Q: The target is a helix-turn-helix domain-containing protein from Arthrobacter: MPLANVPTPYLTIAEVAEGLRVSKMTVYRLVRTHALASMRFGKSYRISEQAVEDYLGRTSVSAEPCAASSLDFPTDF
The starting minibinder is: SMMARKAIRLAERNGKLFAKEVGSEEDGDFAVGMMVNAIEDAKAKTSGERDFVRELISFADEMAREMPEYASFANNYKRDLKKEFNYQ

In silico complex, binder last:
Amino acid sequence: MPLANVPTPYLTIAEVAEGLRVSKMTVYRLVRTHALASMRFGKSYRISEQAVEDYLGRTSVSAEPCAASSLDFPTDF
Amino acid sequence: SMMARKAIRLAERNGKLFAKEVGSEEDGDFAVGMMVNAIEDAKAKTSGERDFVRELISFADEMAREMPEYASFANNYKRDLKKEFNYQ
Repeated sequence: MPLANVPTPYLTIAEVAEGLRVSKMTVYRLVRTHALASMRFGKSYRISEQAVEDYLGRTSVSAEPCAASSLDFPTDF
Repeated sequence: SMMARKAIRLAERNGKLFAKEVGSEEDGDFAVGMMVNAIEDAKAKTSGERDFVRELISFADEMAREMPEYASFANNYKRDLKKEFNYQ
């Protein structure tokens, strides 16, 4: 377990903005409103790939009926 | 490292003042976090102090335009940054 034990992948705000094709300020707004989960690494913000996928899942498929959600719910786009 | 450390300390000071101004520790901390990210980005993509400071001023201006609720923080930080680095 002792080798490169640093958690990855974490994305910077700039990397998320590039991936979502929005401005960095849009990403900051999503973080501030808690629409996009983030974490502090030291004094800066980092965002996991999972957080991006969860965000996209909520904004793209949030209208799916509850009754149909027992199967594999798509979180990738 | 010395210019980035100075820029970070200025952000922390202004974040505390902003938190008191708006009555929100969360907004103060968020403003600091935004600037720390910008400082890291500017340090990585510039090769001199003048270009480094210019990038931070540009980001502060963008913050004030795009997130007006943080404009007082951004403008105060920009003022302090120019003074500390003898910029312009």
Where do they meet?

A: The binder's second and third helices cover target Met25, Tyr28, Val31 and Tyr45, a patch bordered by Lys24, Arg29, Arg32, Arg40, Lys43 and Arg46. All structures and binding changes here are computed, and none is confirmed by measurement. Each candidate carries substitutions in the binder and is compared with the baseline, the best design so far.

Q: Binder Asn37 hydrogen-bonds to target Tyr28 and the Tyr45 backbone, while Glu66 touches target Met25 and pairs with Arg29. Is Asn37 to Tyr with Glu66 to Ile neutral for binding?

A: No, it is predicted to be highly detrimental. No reliable pose emerges, perhaps because both substitutions disrupt polar contacts.

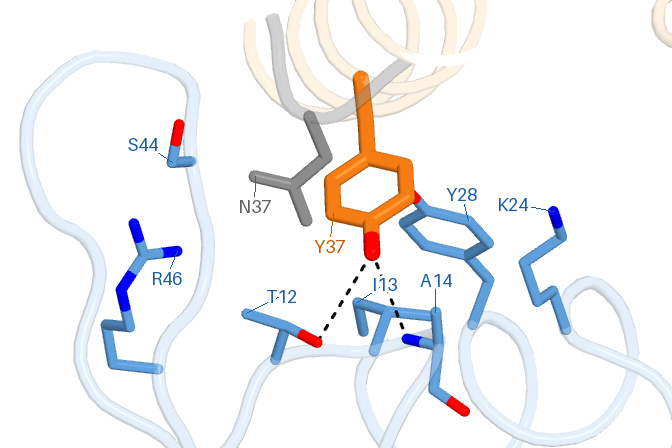
Asn37 to Tyr near target Tyr28 and Ser44, with the old side chain gray, the new orange and target residues blue. Here and below, any dashes link polar atoms that lie close in one sampled model; a bond that most other predictions lack is treated as absent in the text.

Q: Ile8 grazes target Lys43; Met35 and Ile57 make no lasting contact. Do Ile8 to Met, Met35 to Ala and Ile57 to Val make the binder stickier?

A: Yes, stickier in the prediction, and this becomes the baseline. None of the three holds the target steadily. Binder Met63 gains target Met25, and Glu66 trades its Arg29 salt bridge for a hydrogen bond to target Ser23, so the benefit may be indirect.

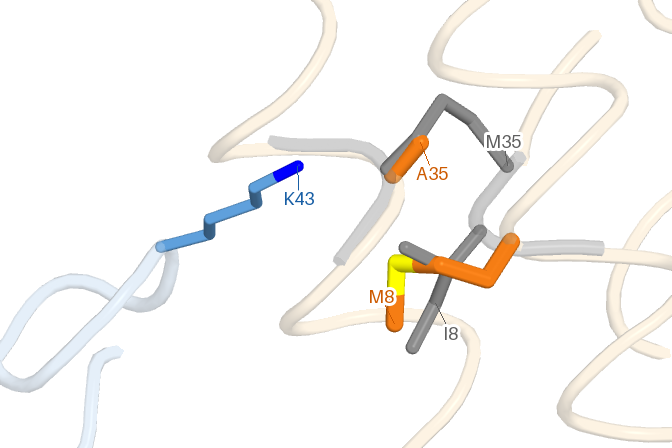
Ile8 to Met and Met35 to Ala, with target Lys43.

Q: Glu40 pairs with target Arg46, and Tyr70 hydrogen-bonds to target Arg32. Is Glu40 to Arg with Tyr70 to Asp a gain or a loss?

A: A predicted loss. Asp70 forms a salt bridge with target Arg32, but binder Arg40 finds no partner, plausibly repelled by this positive surface.

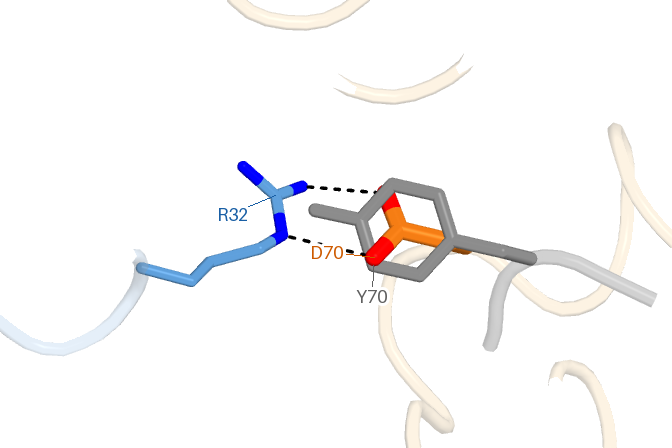
Tyr70 to Asp beside target Arg32.

Q: Met34 rests against target Tyr28. Does Met34 to Glu, together with Glu40 to Arg, which removes the acid facing target Arg46, improve on the baseline?

A: No, predicted binding declines sharply, with no dependable pose. Beyond the charge reversal, a carboxylate probably suits the aromatic neighbor poorly.

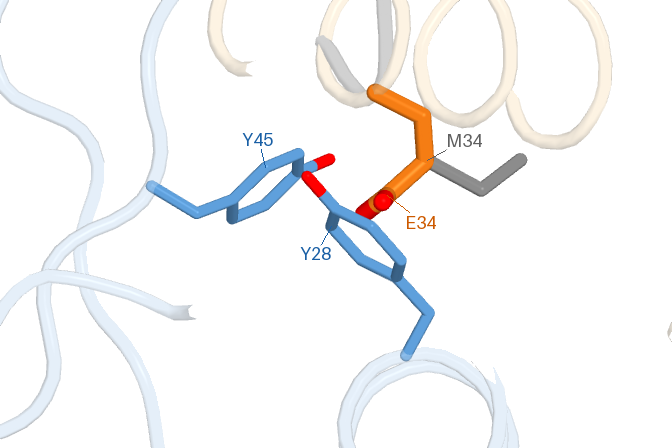
Met34 to Glu, overlaid on the earlier pose, near target Tyr28 and Tyr45.

Q: Val36 touches target Lys43 and Ser44, while the binder's own Lys43 has no steady contact. Is Val36 to Ala with Lys43 to Leu neutral?

A: No, it is computed to be beneficial and becomes the baseline. Ala36 retains target Lys43, and Leu43 makes no lasting contact. Binder Met8 now reaches target Lys43, Asp29 pairs with target Arg40, and Asn37 settles against target Tyr45 while losing its Tyr28 bond. A smaller residue may improve the fit, though removing a positive charge could also help.

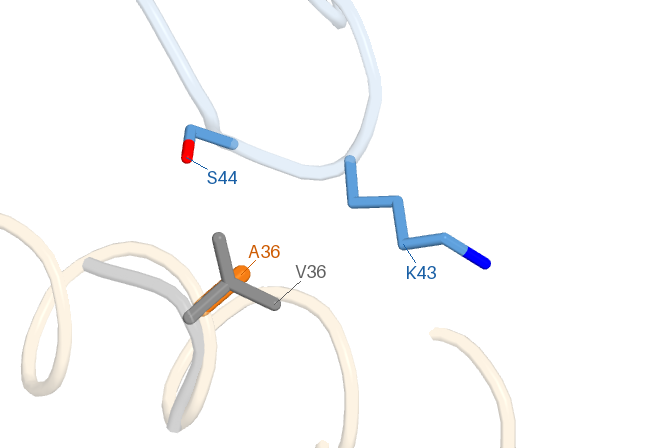
Val36 to Ala beside target Lys43 and Ser44.

Q: Gly33 skims target Arg40, Lys43 and Tyr45, Met34 touches target Tyr28, and Tyr70 bonds to target Arg32. Do Gly33 to Tyr, Met34 to Phe and Tyr70 to Gln add stickiness?

A: No, the model makes it much less sticky. Both new rings find contacts, but Gln70 only brushes target Arg32, binder Glu26 loses that arginine, and Phe30 loses target Tyr28. The added bulk may displace existing contacts.

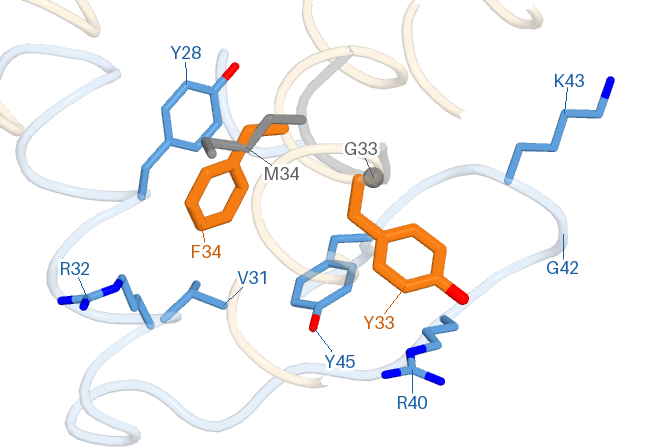
Gly33 to Tyr and Met34 to Phe near target Tyr28, Arg40 and Tyr45.

Q: Phe30 nestles among target Tyr28, Val31, Arg32 and Tyr45, Asn37 bonds to the target Tyr45 backbone, and Glu62 touches target Met25. Are Phe30 to Lys, Asn37 to Ser and Glu62 to Pro a gain or a loss?

A: Seemingly a large loss, with no credible pose predicted. Lysine brings charge into a largely hydrophobic site, serine has less reach, and proline disrupts helices; any could contribute.

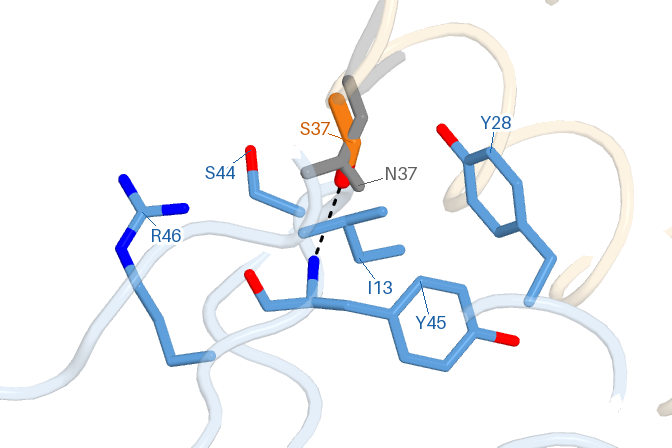
Asn37 to Ser near target Ser44 and Tyr45.

Q: Asp27 pairs with target Arg32, Ala36 touches target Lys43, and Arg50 has no steady partner. Do Asp27 to Lys, Ala36 to Val and Arg50 to Lys beat the baseline?

A: No, computed binding falls steeply. Val36 regains target Ser44, but neither lysine holds the target, and binder Glu26 also loses target Arg32. Reversing a charge beside that arginine is a likely cause.

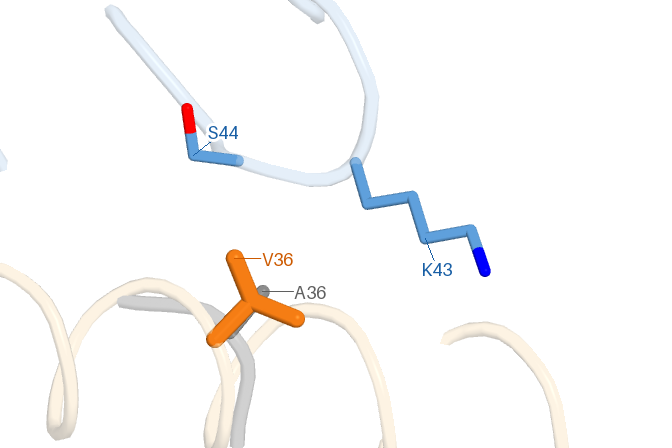
Ala36 to Val beside target Lys43 and Ser44.

Q: Glu40 bonds to target Ser44 and Arg46; Glu66 contacts target Ser23, Met25 and Arg29. Is Glu40 to Phe with Glu66 to Thr neutral?

A: No, it is predicted to be very detrimental. Phe40 merely grazes target Ser44, and Thr66 keeps target Met25 and Arg29 but misses Ser23. Losing two acids and their polar contacts probably explains it.

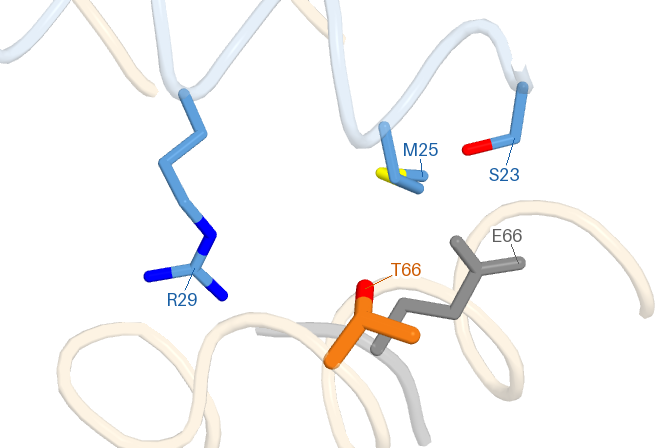
Glu66 to Thr near target Ser23, Met25 and Arg29.

Q: Glu12 pairs with target Lys43, and Phe30 sits among target Tyr28, Val31, Arg32 and Tyr45. Does Glu12 to Arg with Phe30 to Tyr make it stickier?

A: No, far less sticky by prediction. Arg12 puts like charge beside target Lys43. Tyr30 bonds to the target Tyr28 backbone but loses Val31, suggesting that the hydroxyl shifts the ring. Either could be costly.

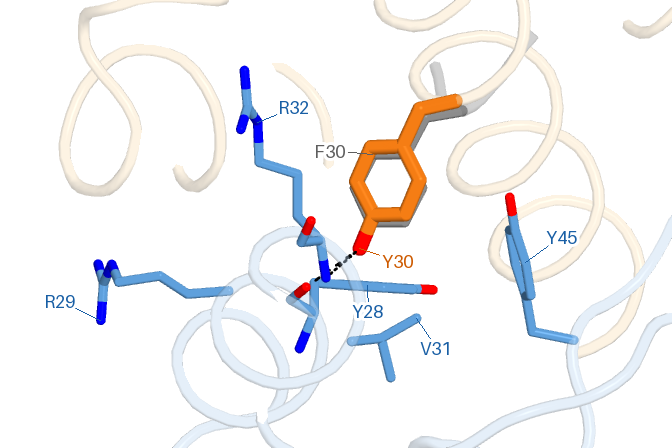
Phe30 to Tyr among target Tyr28, Val31, Arg32 and Tyr45.

Q: Met34 touches target Tyr28, Phe59 target Met25, and Met67 both of those plus Arg29. Do Met34 to Leu, Phe59 to Asn and Met67 to Tyr give a gain or a loss?

A: A modelled loss. Leu34 and Tyr67 keep the same partners, while Asn59 leaves target Met25 to hydrogen-bond with Lys24, and binder Glu69 loses its salt bridge to target Arg29. Reduced cover on Met25 may matter.

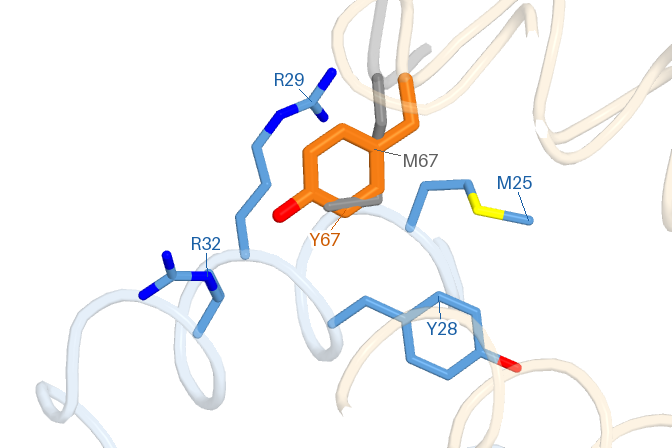
Met67 to Tyr near target Met25, Tyr28 and Arg29.

Q: Phe59 and Met67 both cover target Met25, with Met67 also reaching Tyr28 and Arg29. Does Phe59 to Gln with Met67 to Asp improve on the baseline?

A: No, expected binding drops greatly. Gln59 scarcely reaches target Lys24. Asp67 keeps target Met25 and pairs with Arg32 but abandons Tyr28 and Arg29, while binder Glu26 and Asp41 lose their salt bridges. New charge pairs apparently cannot replace this hydrophobic cover.

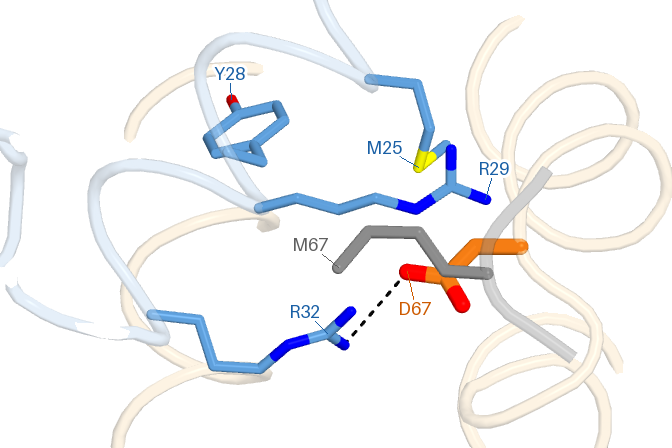
Met67 to Asp near target Met25, Tyr28 and Arg32.

Q: Asp29 pairs with target Arg40, and Glu66 bonds to target Ser23 beside Met25 and Arg29. Is Asp29 to Gly with Glu66 to Gln neutral?

A: No, it is computed to be detrimental. Gly29 cannot form the salt bridge, and Gln66 loses the Ser23 bond despite its similar size, hinting that charge matters.

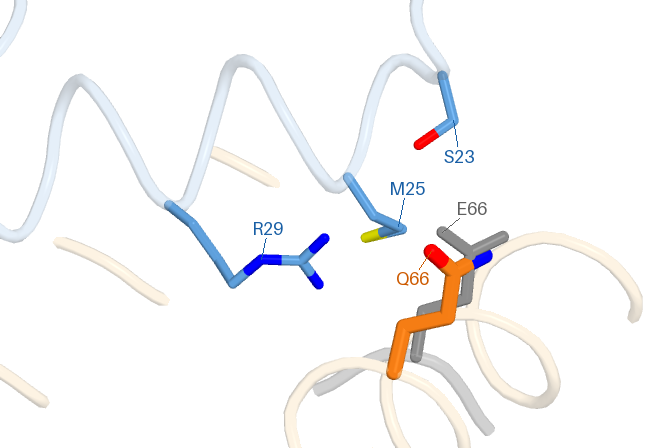
Glu66 to Gln near target Ser23, Met25 and Arg29.

Q: Ala36 touches target Lys43, Glu40 bonds to target Ser44 and Arg46, and Asp41 pairs with target Lys24. Do Ala36 to Met, Glu40 to Asp and Asp41 to Tyr increase stickiness?

A: No, it is predicted to be less sticky. Met36 keeps target Lys43, but binder Met8 loses it. Asp40 retains target Ser44 yet seems too short for Arg46, and Tyr41 exchanges its salt bridge for contact with target Ala14.

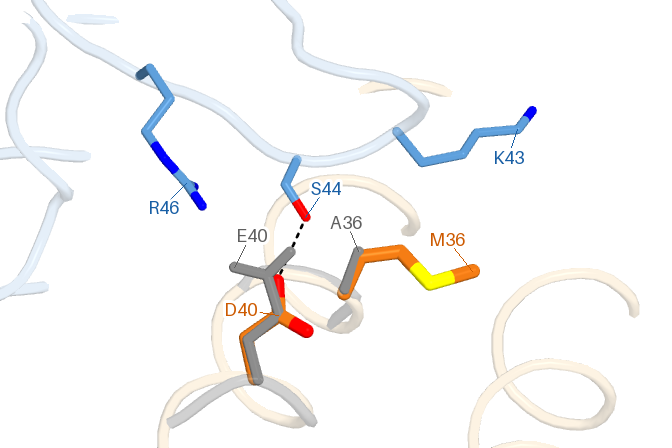
Glu40 to Asp and Ala36 to Met near target Lys43, Ser44 and Arg46.

Q: Phe30 and Gly33 lie by target Tyr45, with Phe30 also against Tyr28, Val31 and Arg32, and Glu66 bonds to target Ser23. Are Phe30 to Gln, Gly33 to Pro and Glu66 to Ala a gain or a loss?

A: A heavy predicted loss. Gln30 gives up target Tyr28 and Val31, Ala66 loses target Ser23, and binder Glu26 and Asp27 both release target Arg32. Pro33 touches target Arg40 and Tyr45 but may distort its own helix.

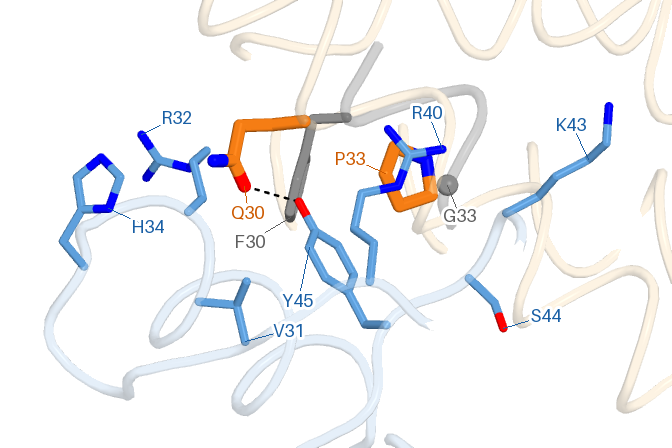
Phe30 to Gln and Gly33 to Pro near target Val31, Arg32 and Tyr45.

Q: Arg9 has no lasting contact, and Ala36 touches target Lys43. Does Arg9 to Lys with Ala36 to Val better the baseline?

A: No, modelled binding declines. Lys9 stays out of contact. Val36 adds target Ser44 and binder Asn37 regains its bond to target Tyr28, but Met8 loses target Lys43, as in the other candidates that enlarge Ala36. That suggests crowding, although position 36 never changes alone.

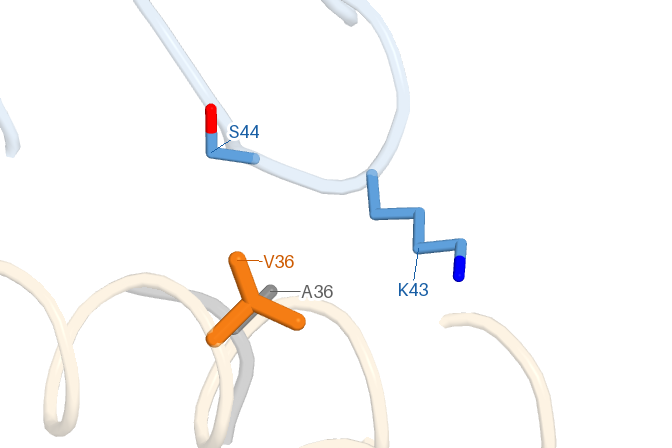
Ala36 to Val with target Lys43 and Ser44.

Q: Met8 lies against target Lys43, and Glu62 against target Met25. Is Met8 to Asp with Glu62 to Asp neutral?

A: Yes, about neutral in the prediction, so the baseline stays. Both contacts survive, and Asp8 adds a salt bridge to target Lys43. The contacts do not explain why this brings no gain.

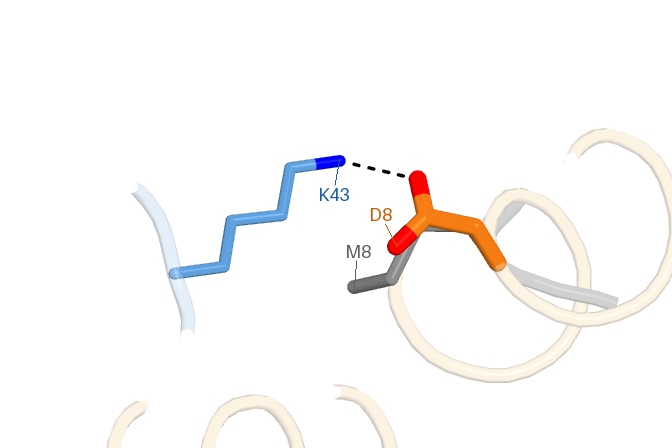
Met8 to Asp beside target Lys43.

Q: Phe30 and Met34 both touch target Tyr28, and Met63 touches target Met25. Do Phe30 to Leu, Met34 to Asn and Met63 to Phe make it stickier?

A: No, much less sticky as computed, and no convincing pose appears. Losing an aromatic ring and adding a polar group beside Tyr28 may undermine the interface, though Phe63 could also crowd it.

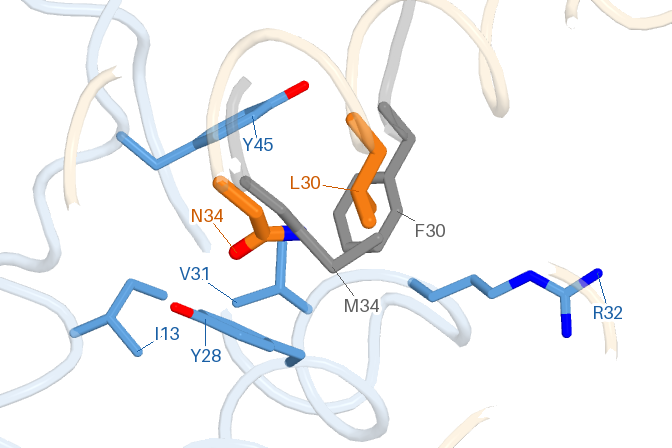
Phe30 to Leu and Met34 to Asn near target Tyr28, Val31 and Tyr45.

Q: Which design is best overall?

A: The one carrying Ile8 to Met, Met35 to Ala, Val36 to Ala, Lys43 to Leu and Ile57 to Val. It has a confidently modelled interface and is predicted to bind far better than the start: SMMARKAMRLAERNGKLFAKEVGSEEDGDFAVGMAANAIEDALAKTSGERDFVRELVSFADEMAREMPEYASFANNYKRDLKKEFNYQ

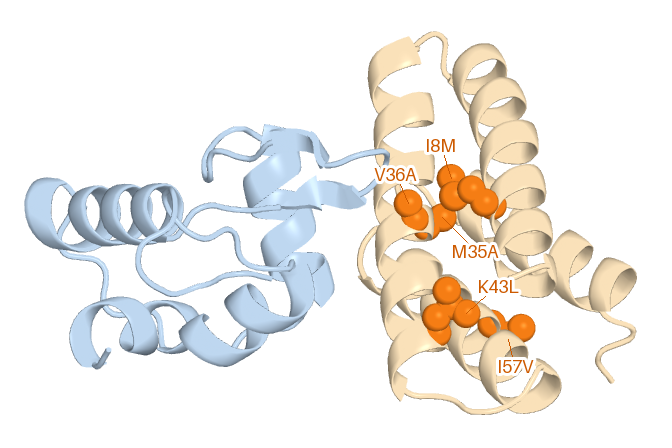
The final complex, with the target pale blue, the binder pale orange and side chains differing from the start as orange spheres.

Q: What does this target want from a binder?

A: The predictions favor a hydrophobic center ringed by acids, though the substitutions come in groups, so individual roles are inferred. Binder Phe30 fits among target Tyr28, Val31, Arg32 and Tyr45, while Met34, Phe59, Met63 and Met67 cover target Tyr28 and Met25. Binder Asn37 bonds to the target Tyr45 backbone, and small residues suit positions 33 and 36.

Around the rim, the favored binder-to-target pairs are Glu12 with Lys43, Glu26 and Asp27 with Arg32, Asp29 with Arg40, Glu40 with Arg46, Asp41 with Lys24, Glu66 with Ser23, and Glu69 with Arg29. The predictions argue against reversing or removing those charges, shortening Glu40, putting polar residues or helix-breaking prolines in the interface core, and adding bulk at 33 or 36.